# Antibody substitutions at a helical face of a phage NrdH-like glutaredoxin

The surface that the binder covers centres on one helix of an NrdH-like glutaredoxin from unclassified Caudoviricetes, where charged and nonpolar side chains lie side by side, and takes in a neighbouring loop and strand. The binder is an antibody Fv, numbered sequentially along each chain. All structures and binding outcomes here are computed predictions, with no measurements behind them.

Target sequence: MATLTVHTKSLAHCPQCDMTIKTALREGLAVDERPGIDTPEREAELVVFKTEHNLAAAPIVEARDDFGRVVDRWAGFRPDKIKEHAA

Starting design: VH: QITLKESGPTLVKPTQTLTLTCTFSGFSVSSTNLLVSWIRQPPGKALEWLALIYNRNRTFNNPSLKSRLTVTKDTSKNQVVLTMTNMDPVDTATYYCAREESPKGLAYWGQGTLVTVSS VL: DIQMTQSPSSLSTSVGDRVTITCRASQGINYDLAWYQQKPGKAPKLLIYEDSTLLSGVASRFSGSGSGTDFTFTISSLQPEDVATYFCQQDYGIFETFGQGTKLEIK

Folding the sequences together gives this model.
């Protein structure tokens, strides 16, 4: 079963984070939420997403295969991407 | 076999706090696939969605009831818990817990528990 | 929030008749609509999700169609066991809402 790692905001309301998690669960995907992408503690990690993957909006989502390898990445609420990775 | 069962008081007085539990069998509330709603139905009236607990600890409450509702889970008892403050006779209803199943929709429901709010 | 308006509120018809129930959303909800059957004293039972997809084990006489704001639920040939109240539900938003229900009876 595929897993989505969903990096969510903690300091501000994030409607797209909510919709992403709810939609993923409805499609039968496992969700591994990583909160606080907007916090100082995770600033270096956010910089890597921005510079290496051109992902600058919350949520940041990483689709993983059964071995934990990232097979896709996107930013924001993408129901098309969520459905693509649903089994 | 996944089953859900609501439990709690059947009679509460106005202003009291209602606490209901939903006990799962065949499914763990520690699962990352948790997607559970609380829903109520006043006698002879429409279903009203109250709250959702999803993922590990994310919750969303019906905005019209906002601060009156709290949804938590108790992993040691395999339960989801609804707390509703300041009960009023208009809150008299059958209360359900329900679990969404992939692909979508509320596929698993408890039998419901009638809660009467009266002096 | 998204309001769901169901028509008719009640319906009385004969075994074998075609039954049509409609549900209208106050805004576009794409195909994110479900239909439930509820018998007296029982919890609702999911019949149809994503507008037109029957849940496994649901009889083929039940169907749904529509998109956007206007949705239709049909029983092609009413059976005695179909006496119930039927509800639509939108799940487009995180805050879900139900129609007020249609009580179906046999003459």
């Amino acid at each position: 079963m595929a897993t989505l790692t969903v990096h969510t905001k903690s300091l501000a309301h994030c409607p797209q984070c909510d919709m992403t998690i709810k939609t993923a669960l409805r499609e039968g995907l496992a969700v591994d939420e990583r909160p606080g992408i907007d916090t100082p503690e995770r600033e270096a990690e956010l910089v890597v997403f921005k510079t290496e993957h051109n992902l600058a909006a919350a949520p940041i989502v990483e689709a993983r295969d059964d071995f934990g390898r990232v097979v896709d990445r996107w930013a924001g609420f993408r129901p098309d991407k969520i459905k693509e990775h649903a089994a | 076999q996944i089953t859900l069962k609501e439990s709690g008081p059947t009679l509460v007085k106005p202003t009291q706090t209602l606490t209901l539990t939903c006990t799962f069998s065949g499914f763990s509330v520690s699962s990352t696939n948790l997607l559970v709603s609380w829903i109520r139905q006043p006698p002879g009236k429409a279903l009203e969605w109250l709250a959702l607990i999803y993922n590990r600890n994310r919750t969303f409450n019906n905005p019209s009831l906002k601060s009156r509702l709290t949804v938590t889970k108790d992993t040691s008892k395999n339960q989801v818990v609804l707390t509703m403050t300041n009960m009023d006779p208009v809150d008299t209803a059958t209360y359900y817990c329900a679990r969404e199943e992939s692909p979508k929709g509320l596929a698993y429901w408890g039998q419901g528990t009638l809660v009467t709010v009266s002096s | 929030d998204i309001q769901m308006t169901q028509s008719p509120s009640s319906l009385s018809t004969s075994v074998g008749d075609r039954v049509t129930i409609t549900c209208r959303a106050s805004q576009g909800i794409n195909y994110d609509l479900a239909w439930y059957q509820q018998k007296p004293g029982k919890a609702p039972k999911l019949l149809i999700y994503e507008d037109s997809t029957l849940l496994s084990g649901v009889a083929s006489r039940f169907s749904g169609s529509g998109s956007g704001t206007d949705f239709t639920f049909t029983i092609s040939s009413l059976q005695p066991e179909d006496v119930a109240t039927y509800f639509c539900q939108q799940d487009y938003g995180i805050f879900e809402t139900f129609g007020q229900g249609t009580k179906l009876e046999i003459k």

In the starting model, CDR-H2 lies against target I21, K22 and L25, and heavy R58 forms salt bridges with target D18 and E33. Heavy E100 and light D91 pair with target R26, and light E96 with target K22. Each variant is compared with the parent sequence, the best design up to that point, and its substitutions are carried forward only if predicted binding improves.

## CDR-H1 and CDR-L1

Heavy T32P is predicted to bind about as well as the parent sequence. This CDR-H1 threonine only grazes target L25 and V31, and proline just reaches L25. Light E96 gains packing against target K22, but the substituted position appears too peripheral to matter, and threonine stays.

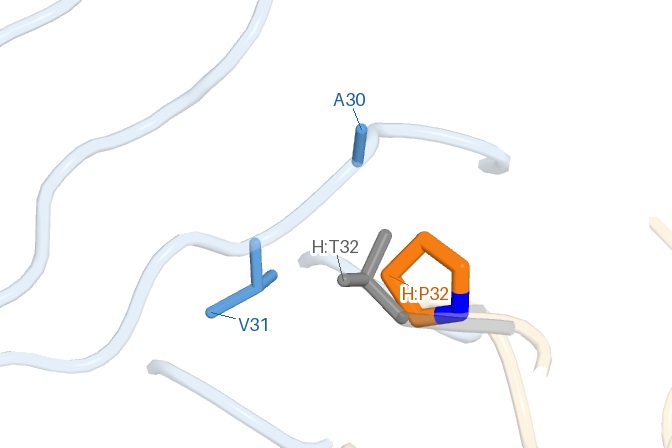
Heavy T32P near target A30 and V31, with the old side chain in gray, the new one in orange and target residues in blue. Here and below, any dashes link polar atoms that lie close in one sampled model; a bond that most other predictions lack is treated as absent in the text.

Light D32F is predicted to bind better and enters the parent sequence. The aspartate in CDR-L1 has no stable partner, whereas phenylalanine rests against target T23, R26, F77 and P79. Light Y92 also settles against target M19 and F77, and light E50 gains a salt bridge to target K83. The ring probably covers a largely nonpolar patch that a short, charged side chain leaves unused.

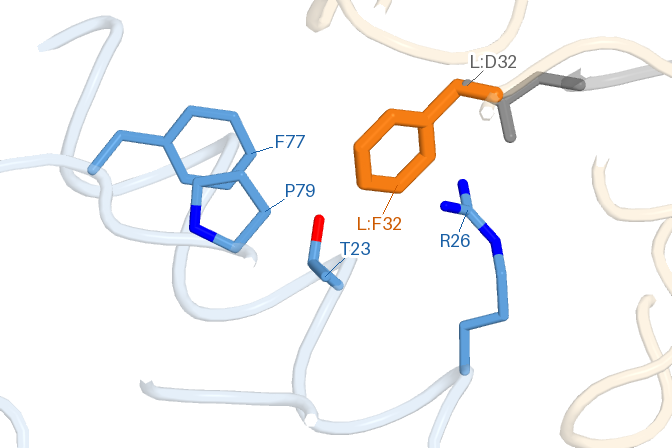
Light D32F with target T23, R26, F77 and P79.

## CDR-H2 and the light-chain contacts

With heavy N55V/R58N, the antibody is predicted to bind worse. At heavy 55, valine keeps the contact with target L25 but loses I21. At heavy 58, asparagine gives up the salt bridges to target D18 and E33 and only skims E33. Heavy Y54 also loses its hydrogen bond to target D18, although light E96 gains a bridge to target R26. Lost pairing with the two acids is a plausible cause, but neither substitution is tested alone.

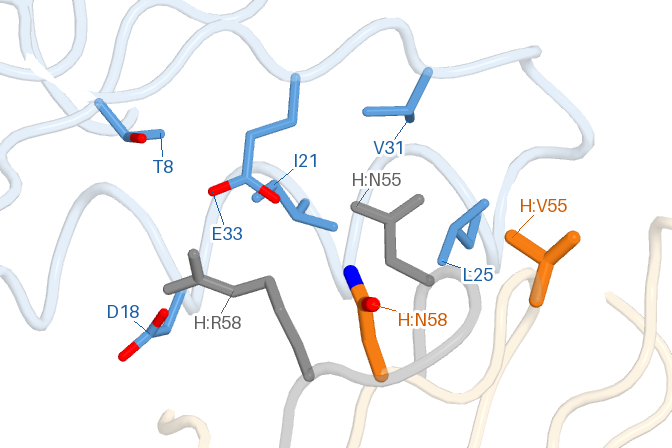
Heavy N55V/R58N with target T8, D18, I21, L25, V31 and E33.

The variant combining heavy Y54R and light I94V is predicted to bind better, so both are kept. Arginine retains the tyrosine's packing against target I21 and L25 while trading a hydrogen bond to D18 for a salt bridge to E33. Heavy R56 now also pairs with target E33, heavy R58 no longer does, and heavy N55 leaves target I21. In CDR-L3, valine contacts target D18 and K22, where isoleucine contacts D18 and M19. Arginine's long stem and charged tip seem suited to a nonpolar ridge beside an acid, though valine may share the credit.

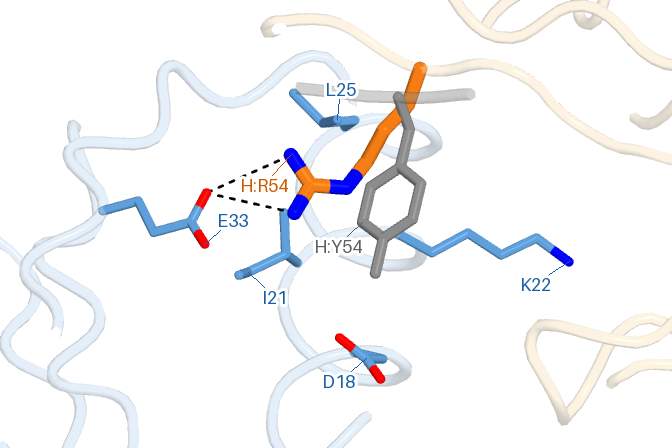
Heavy Y54R with target D18, I21, K22, L25 and E33.

Light F32Y/V94I is predicted to bind worse and is dropped. At light 32, tyrosine lies against target R26 and P79, in place of phenylalanine's T23, F77 and P79. The restored isoleucine touches the same residues as valine. Light Y92 loses target M19, while light D91 gains a salt bridge to target K22. The added hydroxyl may shift the ring off its patch, but an effect of the bulkier isoleucine cannot be excluded.

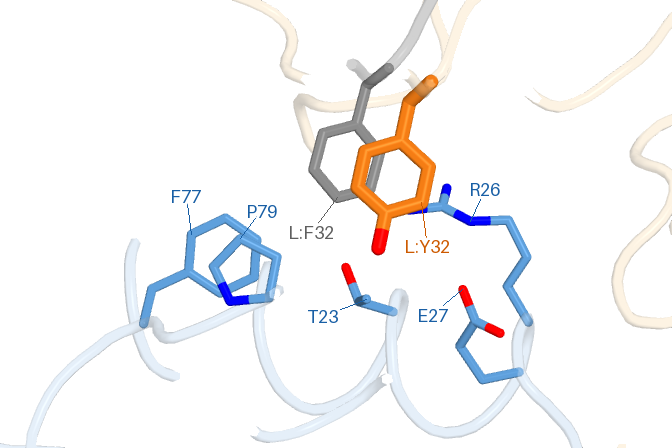
Light F32Y with target T23, R26, E27, F77 and P79.

## The central helix and its margins

Heavy E100D, in CDR-H3, is also predicted to bind worse. Aspartate preserves the salt bridge to target R26 and adds packing against it, and light E96 gains packing against target K22. However, heavy L35 loses its contact with target L25. The shorter acid may disturb neighbouring packing, and keeping the charge is evidently not enough.

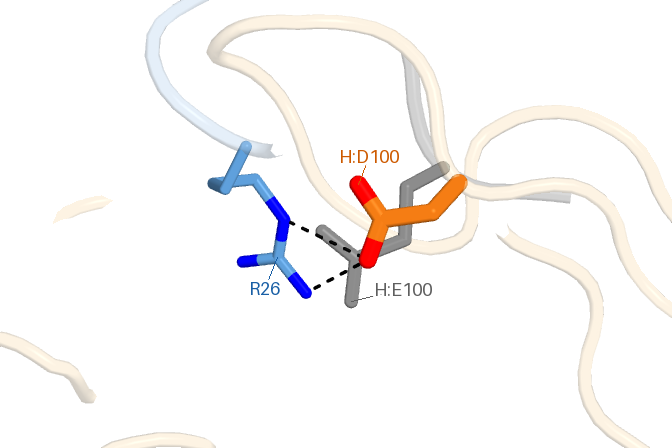
Heavy E100D with target R26.

Light N30F leaves predicted binding about the same and is not retained. Phenylalanine lies against target P79, which asparagine hardly reaches. Light Y31 gains a hydrogen bond to that proline's backbone, light V94 gains target M19, and heavy S102 moves a hydrogen bond from the backbone of target G28 to L25. Meanwhile, light F32 loses target F77 and heavy R54 loses target L25, so gains and losses may cancel.

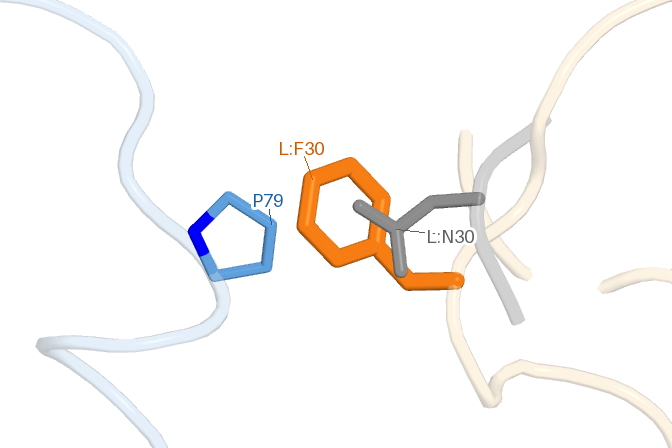
Light N30F with target P79.

Heavy F60D is predicted to bind far worse. The phenylalanine in CDR-H2 rests against target D18, and the variant yields no reliable model of the complex from which to read new contacts. A likely explanation is that it removes a broad packing surface and places one carboxylate beside another.

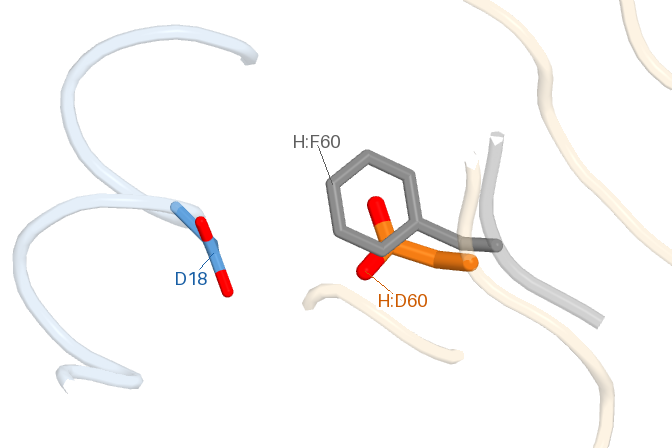
Heavy F60D with target D18.

Together, heavy P103Y and light N30M are predicted to make binding far worse. In the parent sequence, heavy P103 brushes target R26 and E27, and light N30 brushes target P79. The variant cannot be placed on the target with confidence, and those slight contacts do not explain why. Since light 30 tolerates phenylalanine, a change in CDR-H3 shape or bulk is the likelier cause, though it is not isolated.

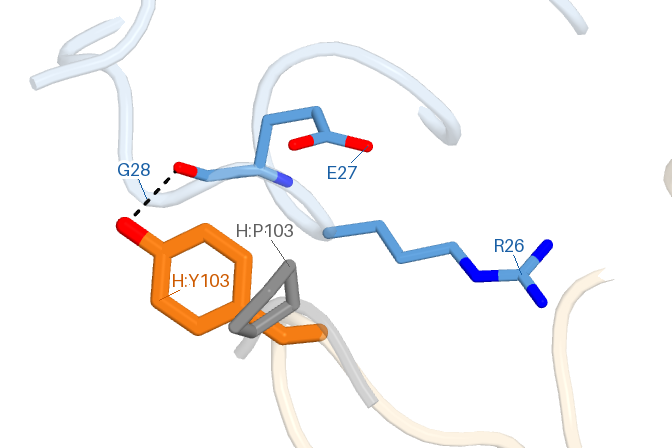
Heavy P103Y with target R26, E27 and G28.

Heavy R58K/S102A is predicted to bind better and becomes the parent sequence. Lysine gives up the arginine's salt bridge to target D18 and finds no lasting partner. Alanine replaces the serine's hydrogen bonds to the backbone of target R26, E27 and G28 with packing against R26. Heavy E100 loses its bridge to target R26, while light Y31 gains a hydrogen bond to the backbone of target P79. The contacts do not readily explain the improvement, although the lost polar interactions may scarcely repay the cost of shedding water.

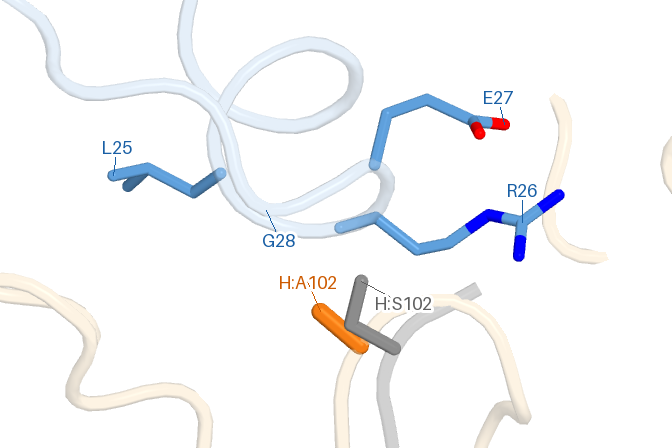
Heavy S102A with target L25, R26, E27 and G28.

The variant with heavy R56S and light G93S is predicted to bind far worse. Serine at heavy 56 loses the arginine's packing and salt bridge with target E33. Serine at light 93 loses the glycine's backbone hydrogen bond to target K22 and only grazes M19 and K22. Light Y31 also loses its bond to target P79, and light F32 loses target T23 and R26. Heavy L35 gains target K22 and heavy E100 regains its bridge to target R26, without making up the deficit. The missing charge, crowding in CDR-L3 or both could be responsible.

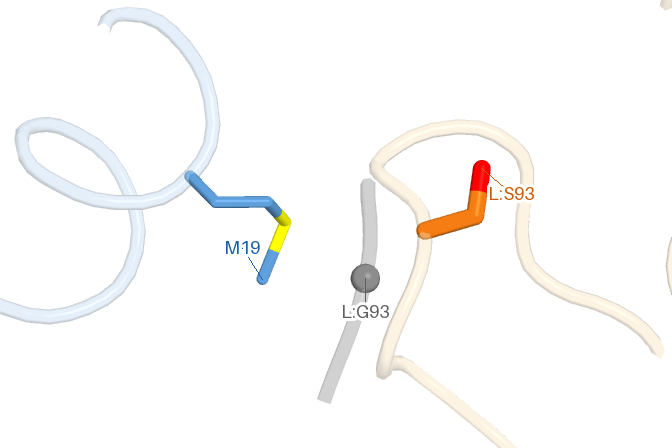
Light G93S with target M19.

## The light-chain rim

Heavy N57D with light Y31D is predicted to bind better, and both are carried forward. Neither residue at heavy 57 makes a persistent contact. At light 31, tyrosine bonds to the backbone of target P79 and leans on K83, whereas aspartate forms a salt bridge with K83. Light F32 also gains packing against that lysine. The new charge pair is the most visible explanation, although heavy D57 could contribute indirectly.

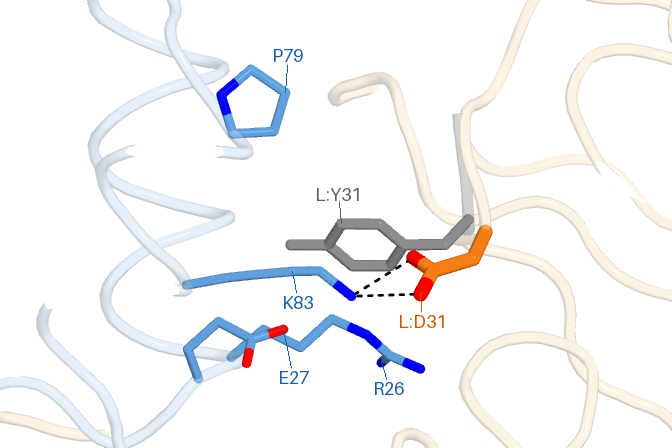
Light Y31D with target R26, E27, P79 and K83.

For heavy K104E with light N30T, predicted binding is essentially unchanged. The lysine only skims target R26 and glutamate makes no stable contact, while threonine, like asparagine, just reaches target P79. Both positions appear marginal, even to a charge reversal at heavy 104, and the parent sequence stands.

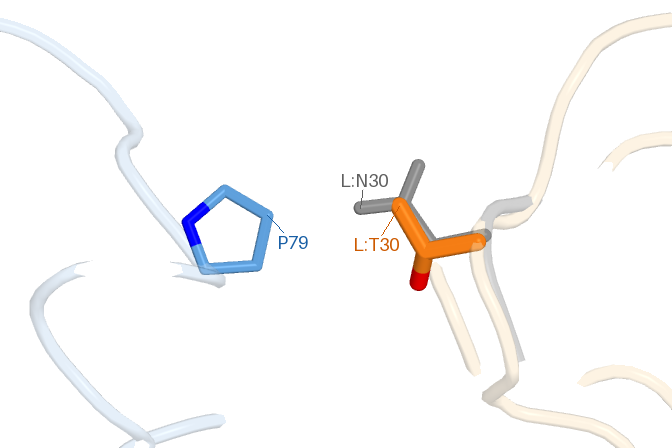
Light N30T with target P79.

Light D51A is predicted to bind much like the parent sequence and is not adopted. Neither side chain at this CDR-L2 position engages the target, which is consistent with the neutral result.

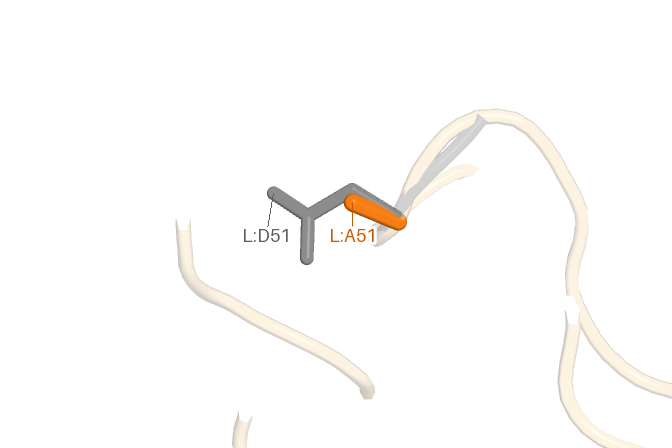
Light D51A, with no target residue close enough to be drawn.

Light F32Q/E50H likewise makes little difference to predicted binding and is not kept. Glutamine only brushes target T23, F77 and P79, giving up phenylalanine's firmer packing. Histidine at light 50 replaces a like-charge approach to target E27 with a hydrogen bond, and a salt bridge to target K83 with packing. Light D91 exchanges its bridge to target K22 for a backbone hydrogen bond, and heavy A102 loses target R26. Relief of repulsion may offset the lost ring, but the two effects are not separated.

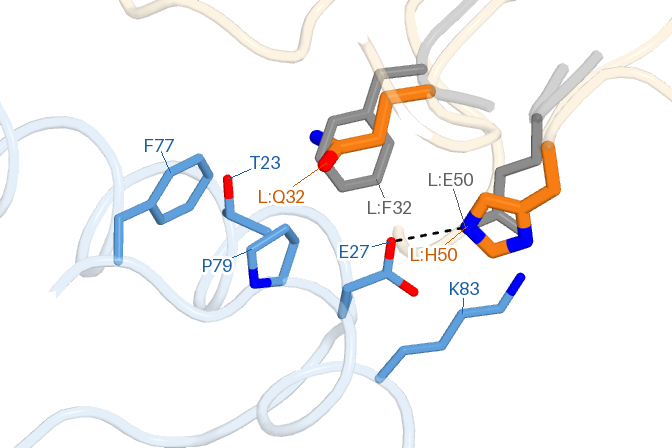
Light F32Q/E50H with target T23, E27, F77, P79 and K83.

## CDR-H3 at target R26

Heavy E100I is predicted to bind better and is retained. In this parent sequence, glutamate lies against target R26 without forming a salt bridge. Isoleucine keeps that packing, and the backbone of heavy P103 gains a hydrogen bond to the same arginine. With light D91 supplying a countercharge, a nonpolar side chain plausibly avoids burying an unpaired acid. Alongside the earlier aspartate result, this suggests that fit matters more than charge at heavy 100.

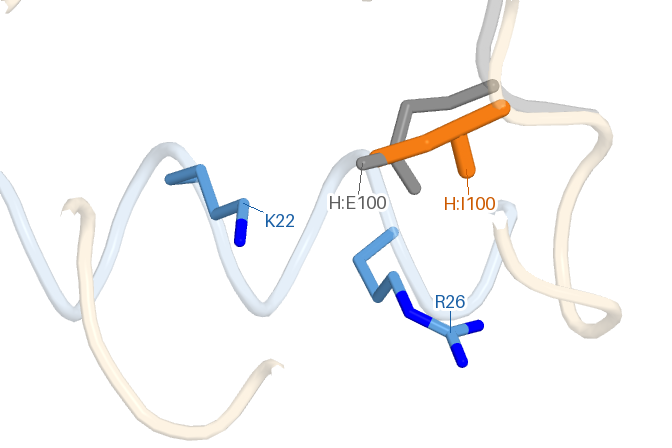
Heavy E100I with target K22 and R26.

## The interface as a whole

This last variant is the best overall. It is predicted to bind far better than the starting design, and its interface is modelled with confidence. It carries heavy Y54R/N57D/R58K/E100I/S102A and light Y31D/D32F/I94V.

Final design: VH: QITLKESGPTLVKPTQTLTLTCTFSGFSVSSTNLLVSWIRQPPGKALEWLALIRNRDKTFNNPSLKSRLTVTKDTSKNQVVLTMTNMDPVDTATYYCARIEAPKGLAYWGQGTLVTVSS VL: DIQMTQSPSSLSTSVGDRVTITCRASQGINDFLAWYQQKPGKAPKLLIYEDSTLLSGVASRFSGSGSGTDFTFTISSLQPEDVATYFCQQDYGVFETFGQGTKLEIK

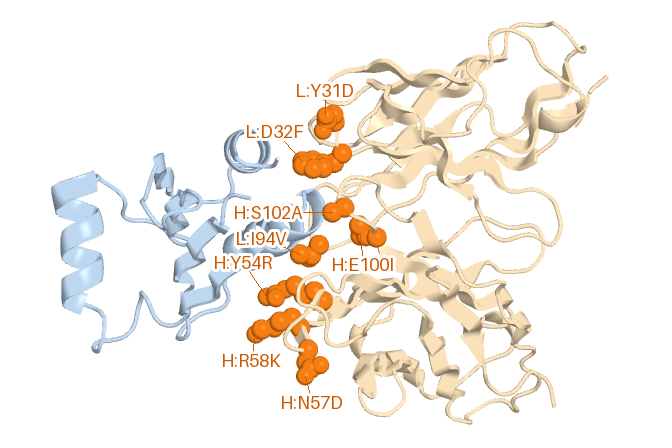
The whole final complex, with the target in pale blue, the binder in pale orange and side chains that differ from the start as orange spheres.

The predictions favor complementary charges around a closely packed centre. Target E33 is met by arginines at heavy 54 and 56, target K22 by acids at light 91 and 96, and target K83 by acids at light 31 and 50. Target R26 suits one acidic partner, light D91, together with nonpolar packing from heavy L35, I100 and A102.

For the remaining packing, they favor phenylalanine at light 32 against target T23 and P79, tyrosine at light 92 over target M19 and F77, valine at light 94 along the helix, and phenylalanine at heavy 60 against target D18. Heavy P103 and light G93 supply backbone hydrogen bonds and seem best preserved, although each is replaced only alongside another substitution.

The predictions disfavor aspartate at heavy 60 or 100, and variants that swap the CDR-H2 arginines facing the target's acids for short neutral residues. They offer little return from the substitutions tried at heavy 32 and 104 or light 30 and 51, which lie at or beyond the edge of the interface.